# Substitutions in a minibinder against dephospho-CoA kinase

The target was dephospho-CoA kinase from Pseudomonadota.

Target sequence: MRKLENTEPFRIGLTGGIASGKSLIANYFEELGVPVIDTDVIARELVEPGSPALNEIRQMFGDRVIAVDGGLNRAALRTIVFADEGERRKLEGLLHPLIREETMRQSASAGGRYQIIVVPLLAESPMRESMDRILVVDVPKALQLERLLARDAENKAQAERIIASQASREERLAIADDVINNDGSLELARQRVAELHRRYERLAALR

Starting binder sequence: SSQELVMAFQILKLLFEDVSPSEAISFFDRFVDILRRDYRRRRDDDDDDDDDEEFERFLDRLRSDFLERLYDRRNR

This is the structural model for those sequences.
């Protein structure tokens, strides 16, 4: 008889394309009380002033990589790692285990009936194997283009090249267990998140 | 491996949080050139032509993810 409660977190991997509104969708889950863990946020937090990882970076690369405010001197570190593959691999070898370890620590302690984990390039990430379901935020290409041009730090030709990358969108959709369209109003997006929330609570309870 | 490259790009995004999107795109393109040179050096040992196409498609996915994060940070 194996009626032990499942103590593993139920993890939903969240991904989406450029200008899809992935952060908005993640925020709506968070408003419902769902833990949201973003690995890019963790990476940034690990190198904030006073962190042990930042001190290790200083010891590895020298004081030049520490800014006057005590944070990471990104310009100095870019120069080092762009000039030398070995230096780049040292930085990667330090940070990758720390990011992964902190992500799993936050996941293990966050609780919730289920969790949202935001991971870059989820299809290619080692974190994919830790996900129970994959949620893709999708929008029509025309809307992605419209949103990119409205922000406009980029020229139109570049935005169109990004949108034309069909392999990237096809790759995300191929791994999706669920798709949420963010092509309407904010209220419609909130309603769609609420529907997924009820589904994920049921799935987490039934495992 | 592609897992190593995904992790490398997480570090890359971290390193470019302090520059404009235009500057970040320029640095991204330089970094991709470095990755192509590294790939070509290692390719001579074991790879075939289908692997070359898969590598370029993977670089397109990295580019899309990198630009998505630039957009996201500007709107937060």
């Amino acid at each position: 008889m194996r009626k032990l409660e499942n103590t593993e977190p139920f993890r939903i991997g969240l991904t989406g394309g450029i200008a899809s509104g992935k952060s908005l969708i993640a925020n709506y889950f968070e408003e419902l009380g769902v833990p949201v863990i973003d690995t890019d946020v963790i990476a940034r937090e690990l190198v904030e002033p006073g962190s042990p990882a930042l001190n290790e970076i200083r010891q590895m690369f020298g004081d030049r990589v520490i800014a006057v405010d005590g944070g990471l001197n990104r310009a100095a570190l870019r120069t080092i790692v762009f000039a030398d593959e070995g230096e780049r691999r040292k930085l990667e070898g330090l940070l990758h285990p720390l990011i992964r370890e902190e992500t799993m620590r936050q996941s293990a302690s966050a609780g919730g009936r289920y969790q949202i984990i935001v991971v870059p390039l989820l299809a290619e990430s080692p974190m994919r194997e830790s996900m129970d379901r994959i949620l893709v935020v999708d929008v029509p290409k025309a809307l992605q283009l419209e949103r990119l041009l409205a922000r406009d730090a980029e020229n139109k030709a570049q935005a169109e090249r990004i949108i034309a990358s069909q392999a990237s969108r096809e790759e995300r959709l191929a791994i999706a267990d669920d798709v949420i369209n963010n092509d309407g109003s904010l209220e419609l997006a909130r309603q769609r998140v609420a529907e997924l929330h009820r589904r994920y609570e049921r799935l987490a309870a039934l495992r | 491996s592609s897992q190593e490259l995904v992790m490398a790009f997480q570090i890359l995004k971290l390193l470019f949080e302090d520059v404009s999107p235009s500057e970040a795109i320029s640095f991204f393109d330089r970094f991709v050139d470095i990755l192509r040179r590294d790939y070509r050096r290692r390719r001579d040992d074991d790879d075939d032509d289908d692997d070359d196409e898969e590598f370029e498609r993977f670089l397109d996915r990295l580019r899309s993810d990198f630009l998505e994060r630039l957009y996201d940070r500007r709107n937060r």

All structures and binding outcomes described here were computed, and none was measured experimentally.

Design 1. M7S+R57M left predicted affinity about level with the starting design, which remained the running best. In binder helix 1, S7 still touched target H96 but lacked the backbone hydrogen bond that M7 had made to it. In helix 3, residue 57 only grazed target A167, whether arginine or methionine. Neither original side chain appeared essential in this background.

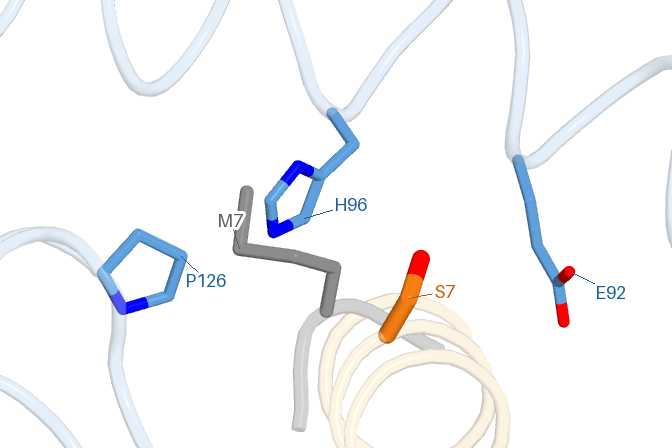
M7S is shown with target E92, H96 and P126; close-ups have the old side chain in gray, the new one in orange and target residues in blue. Here and below, any dashes link polar atoms that lie close in one sampled model; a bond that most other predictions lack is treated as absent in the text.

Design 2. F58M+S64E was predicted to strengthen binding and became the running best. Both sites lay in helix 3, where M58 rested against target E124 as F58 had. S64 had hardly reached the target, whereas E64 contacted target I18 and I162, hydrogen-bonded to S168 and the I18 backbone, and formed a salt bridge with R172. Nearby, binder E68 gained a salt bridge to target R151. The reach and charge of glutamate offered a plausible explanation, although S64E was not tested alone.

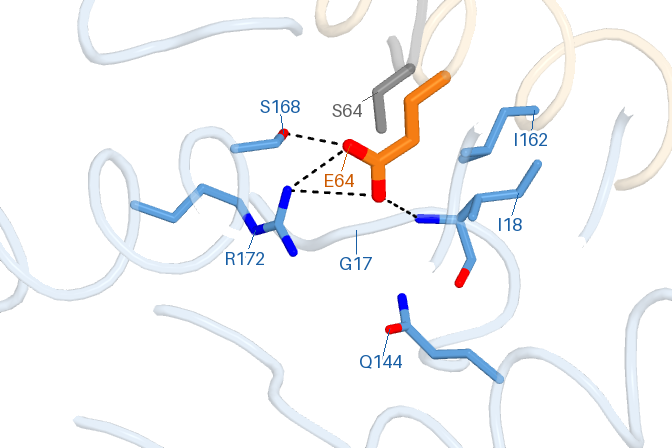
S64E is shown with target I18, I162, S168 and R172.

Design 3. With R42I+E64Q, predicted affinity was lower than for the running best, and neither substitution was kept. In helix 2, I42 lost the salt bridge from R42 to target E85 and found no lasting contact. Q64 stayed against target I162 and hydrogen-bonded to its backbone, but gave up I18, S168 and R172. Each substitution removed a charge pair, so either could have contributed.

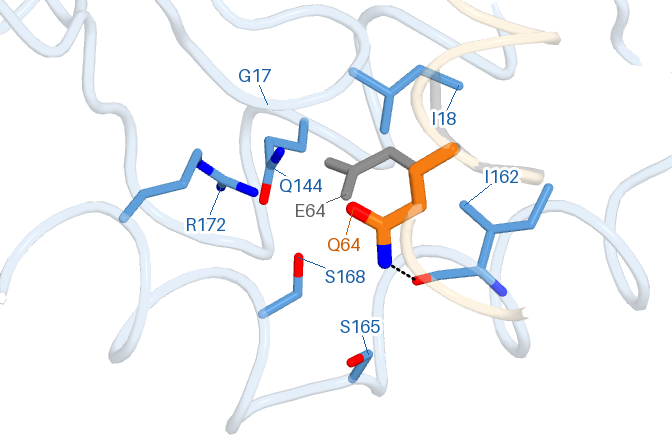
E64Q is shown with target I18, I162, S168 and R172.

Design 4. Q3E+R69Y made little difference to expected affinity, and the running best stood. Binder residue 3 touched target P126 as either glutamine or glutamate. In helix 3, Y69 remained against target D40, losing both the arginine's salt bridge to it and an unfavorable approach to target R44. These electrostatic effects may have offset each other.

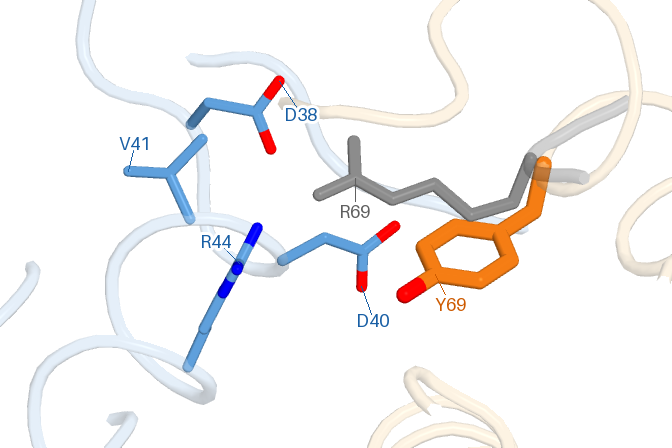
R69Y is shown with target D38, D40, V41 and R44.

Design 5. L14W+D18K was far less likely to bind, by the model, and was discarded. In helix 1, L14 had lain against target R44 and V47; the larger W14 reached V47, I57, L72, L77 and L95 and hydrogen-bonded to the A43 backbone. In the following binder loop, K18 lost the aspartate's salt bridge to target R78 and only brushed target R74. Added hydrophobic contact thus did not ensure a gain. A positive charge beside these arginines, strain from the bulky indole, or both may have outweighed it.

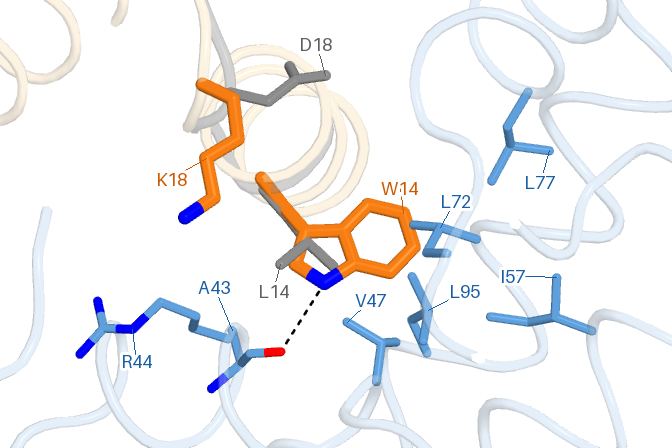
L14W+D18K is shown with target A43, R44, V47, I57, L72, L77 and L95.

Design 6. L12E+R74S was expected to enhance affinity, and both substitutions joined the running best. In helix 1, L12 had contacted target F82, whereas E12 lay against target R88 and the like-charged E92. In the binder's C-terminal loop, residue 74 exchanged marginal contact with target R151 and D152 for marginal contact with L24. These local changes did not readily explain the gain. Elsewhere, binder Q10 recovered hydrogen bonds to target T39 lost in design 2, so a shift in pose may have helped.

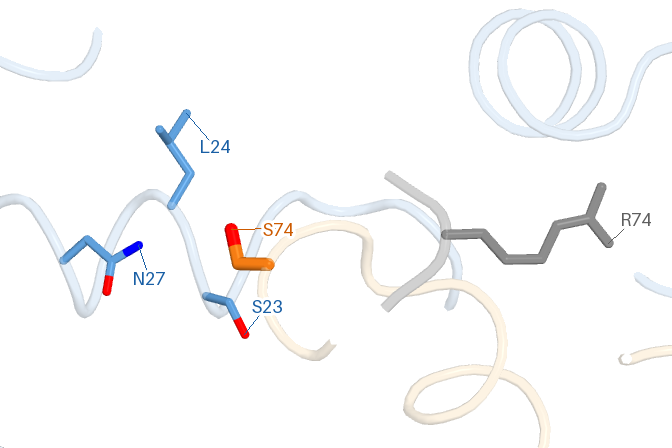
R74S is shown with target S23, L24 and N27, with the old binder superimposed on the new pose.

Design 7. L62Q+E64L was predicted to weaken binding greatly and was not retained. In the running best, binder L62 lay against target L121, while E64 now touched target Q166 and A167 and hydrogen-bonded to the A167 backbone. The variant could not be placed reliably, so its contacts were unknown. Making a hydrophobic contact polar and a polar contact hydrophobic may have unsettled helix 3.

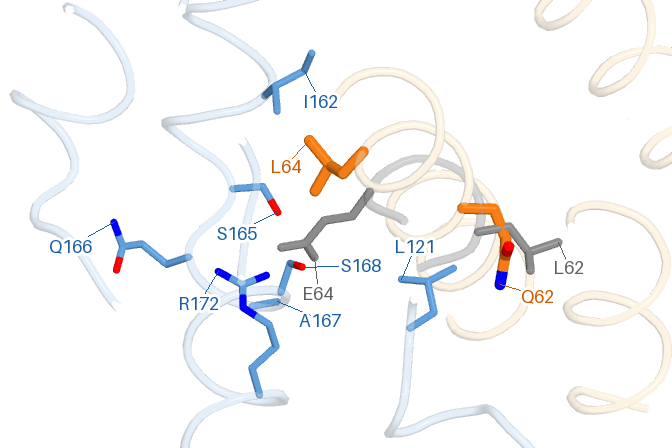
L62Q+E64L is shown with target L121, Q166, A167 and S168.

Design 8. For F31M+D38R, predicted affinity was much lower, leaving the running best unchanged. In helix 2, M31 preserved the contacts of F31 with target F82 and R88, though without an aromatic ring. Binder D38 had formed a salt bridge with target R88 while lying near E85; R38 paired with E85 instead and approached the positive R88 and R89. Binder Q10 also lost part of its hold on target T39. Charge repulsion and poorer packing were both possible causes.

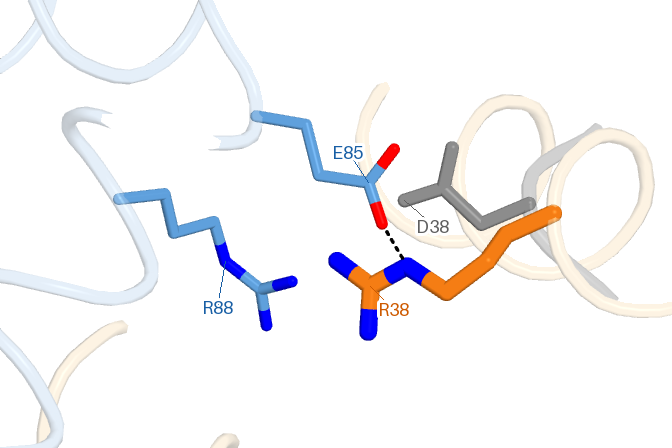
Binder D38R is shown with target E85 and R88.

Design 9. D38N+E64T was expected to reduce affinity sharply and was dropped. Asparagine removed the charge that had paired binder D38 with target R88, and threonine shortened and neutralized the side chain beside target Q166 and A167. No dependable bound arrangement emerged, so new contacts could not be assessed. The result was consistent with a preference for acidic residues at one or both positions.

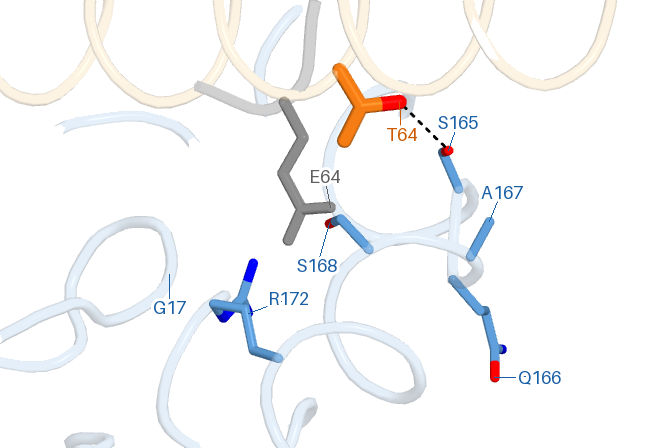
E64T is shown with target Q166, A167, S168 and R172.

Design 10. Q3E+V6I was more likely to bind, by the model, and was carried forward as the running best. At the start of helix 1, E3 kept target P126 and added contact with H96 and a salt bridge to R100. I6 retained the valine's contacts with target L121 and E124 and extended to P120 and S125. Binder R57 also gained salt bridges to target E124 and E171. Fuller packing and charge pairing may have cooperated, but Q3E had brought neither the R100 bridge nor a gain in design 4, so its own contribution was uncertain.

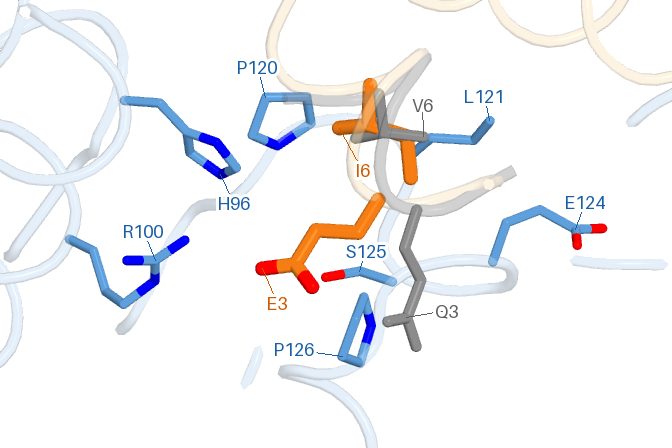
Q3E+V6I is shown with target H96, R100, P120, L121, E124, S125 and P126.

Design 11. Q10E+R69Y lowered predicted affinity and was set aside. Binder Q10 had hydrogen-bonded to target T39 and D40 and nestled against I99 and P120; E10 made only a hydrogen bond to H96. Y69 lost the arginine's salt bridges to target D38 and D40 and had no stable partner. The tolerance of R69Y in design 4 pointed toward Q10E, which removed a hydrogen-bond donor beside an acidic residue, although the backgrounds differed.

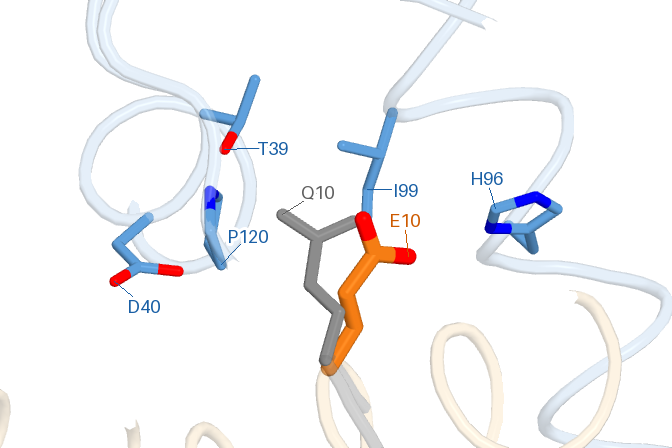
Q10E is shown with target T39, D40, H96, I99 and P120.

Design 12. I6L+E68V was predicted to weaken binding, so the running best was retained. Binder L6 reached target L121 and E124 but no longer P120 or S125, suggesting that side-chain branching mattered. In helix 3, V68 stayed against target G17 and I18 but could not replace the glutamate's salt bridge to K22. The effects of shape and charge were not separated.

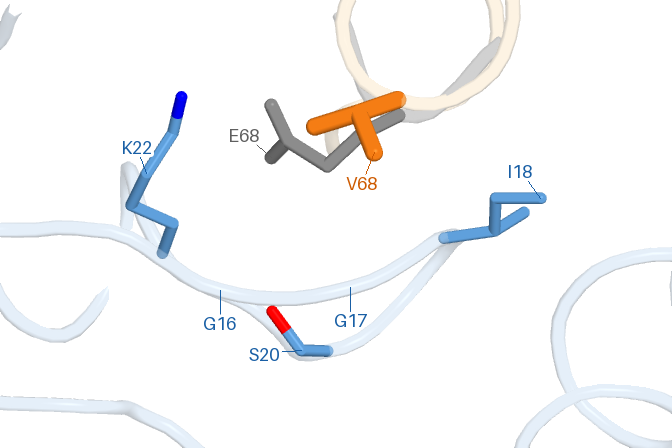
E68V is shown with target G17, I18 and K22.

Design 13. By the model, L67A+E68Q was less likely to bind than the running best, and it was not adopted. In helix 3, the small A67 kept the leucine's contact with target I162 but lost I18. Q68 hydrogen-bonded to the backbone of target G16 and G17 in place of the K22 salt bridge. Together with design 12, this suggested a preference for negative charge at binder position 68, though both designs also lost hydrophobic contact.

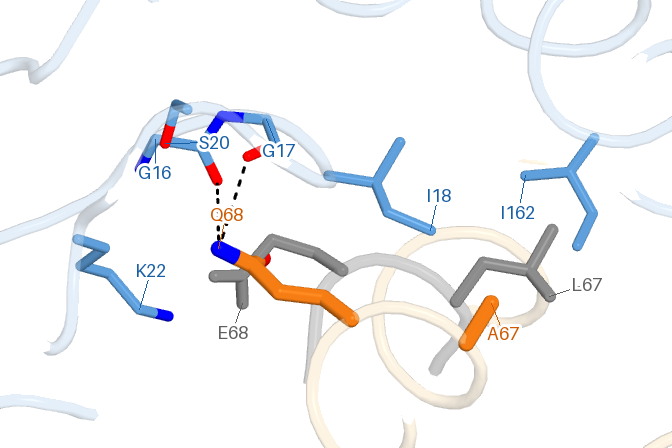
L67A+E68Q is shown with target G16, G17, I18, K22 and I162.

Design 14. R69I+Y71F was expected to reduce affinity and was not carried forward. Near the end of helix 3, I69 only skimmed target K22 and D40, forfeiting the salt bridges to target D38 and D40. F71 kept the tyrosine's contact with target L148 but met R151 through a backbone hydrogen bond instead of packing. Because design 4 had tolerated the loss of R69, the missing charge may not have been the whole explanation.

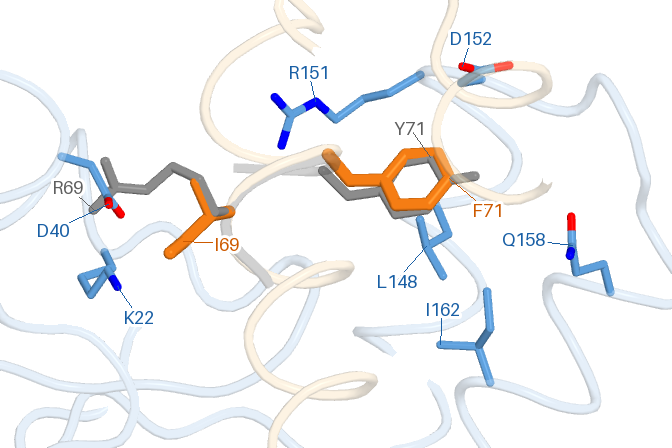
R69I+Y71F is shown with target K22, D40, L148 and R151.

Design 15. After R41F+S74D, predicted affinity was essentially unchanged, and the running best stayed in place. In helix 2, F41 lost the arginine's salt bridge to target E85 and made no persistent contact. Binder residue 74 remained peripheral, grazing target R151 instead of L24. The R41 bridge seemed dispensable, perhaps because binder R42 also paired with E85.

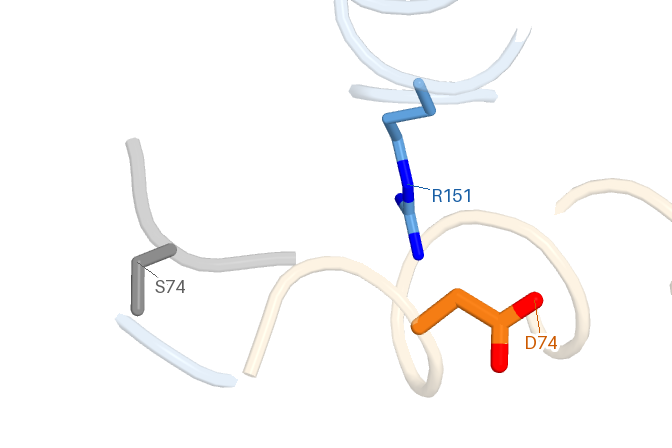
S74D is shown with target R151, with the old binder superimposed on the new pose.

Design 16. R41K+L70A gave lower predicted affinity and was not kept. Binder K41 scarcely reached target E85, and A70 in helix 3 lost the leucine's slight contact with target R151. These changes explained little, particularly as design 15 had tolerated losing the same salt bridge. Farther away, binder E3 lost target H96 and R100, and binder Q10 lost target P120, suggesting an indirect effect on the pose.

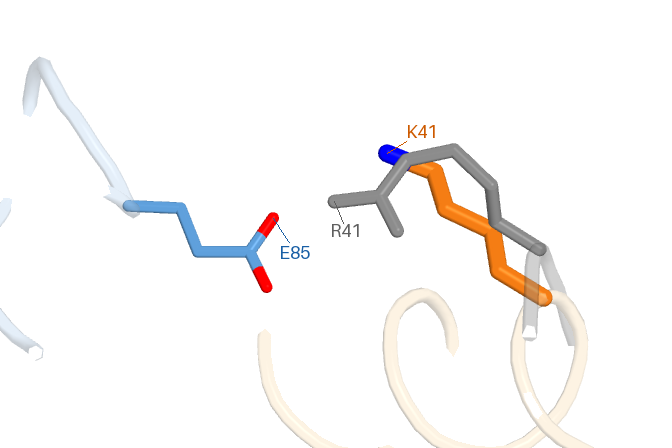
R41K is shown with target E85.

The overall best was design 10, which carried Q3E+V6I+L12E+F58M+S64E+R74S. Its predicted affinity was far higher than that of the starting design, and its interface was modelled with confidence.

Final binder sequence: SSEELIMAFQIEKLLFEDVSPSEAISFFDRFVDILRRDYRRRRDDDDDDDDDEEFERMLDRLREDFLERLYDRSNR

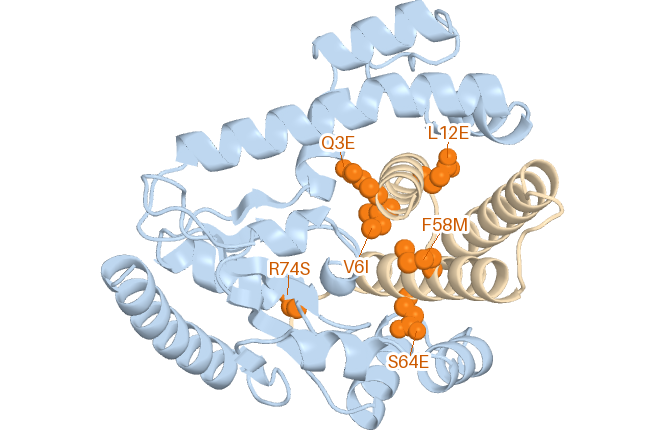
The final complex is shown with the target in pale blue, the binder in pale orange and side chains that differ from the start as orange spheres.

In binder helix 1, the predictions favored glutamate at position 3 near target R100, isoleucine at 6 against P120 and L121, and glutamine at 10 for hydrogen bonds to T39 and D40. Leucine at 14 suited target V47, and aspartate at loop position 18 complemented R78. Binder I11, L15 and F16 supplied further packing, and K13 and E17 supplied salt bridges, but these were never varied. In helix 2, the favored combination was an aromatic residue at 31 against target F82 and an acid at 38 beside R88.

In helix 3, the predictions favored glutamate at 64 for hydrogen bonds around target A167 and S168, and glutamate at 68 to pair with K22. Around these sat leucines at 62 and 67 against target L121 and I18 respectively, arginine at 69 near D40, and tyrosine at 71 against L148 and R151. Binder E12, M58 and S74 accompanied gains without a clear role of their own.

The predictions disfavored designs that neutralized binder position 64 or 68, put positive charge at 18 or 38, made 10 acidic, placed tryptophan at 14, or gave up leucine at 62 or 67. Because every substitution was tested in a pair, these single-position preferences remain inferences.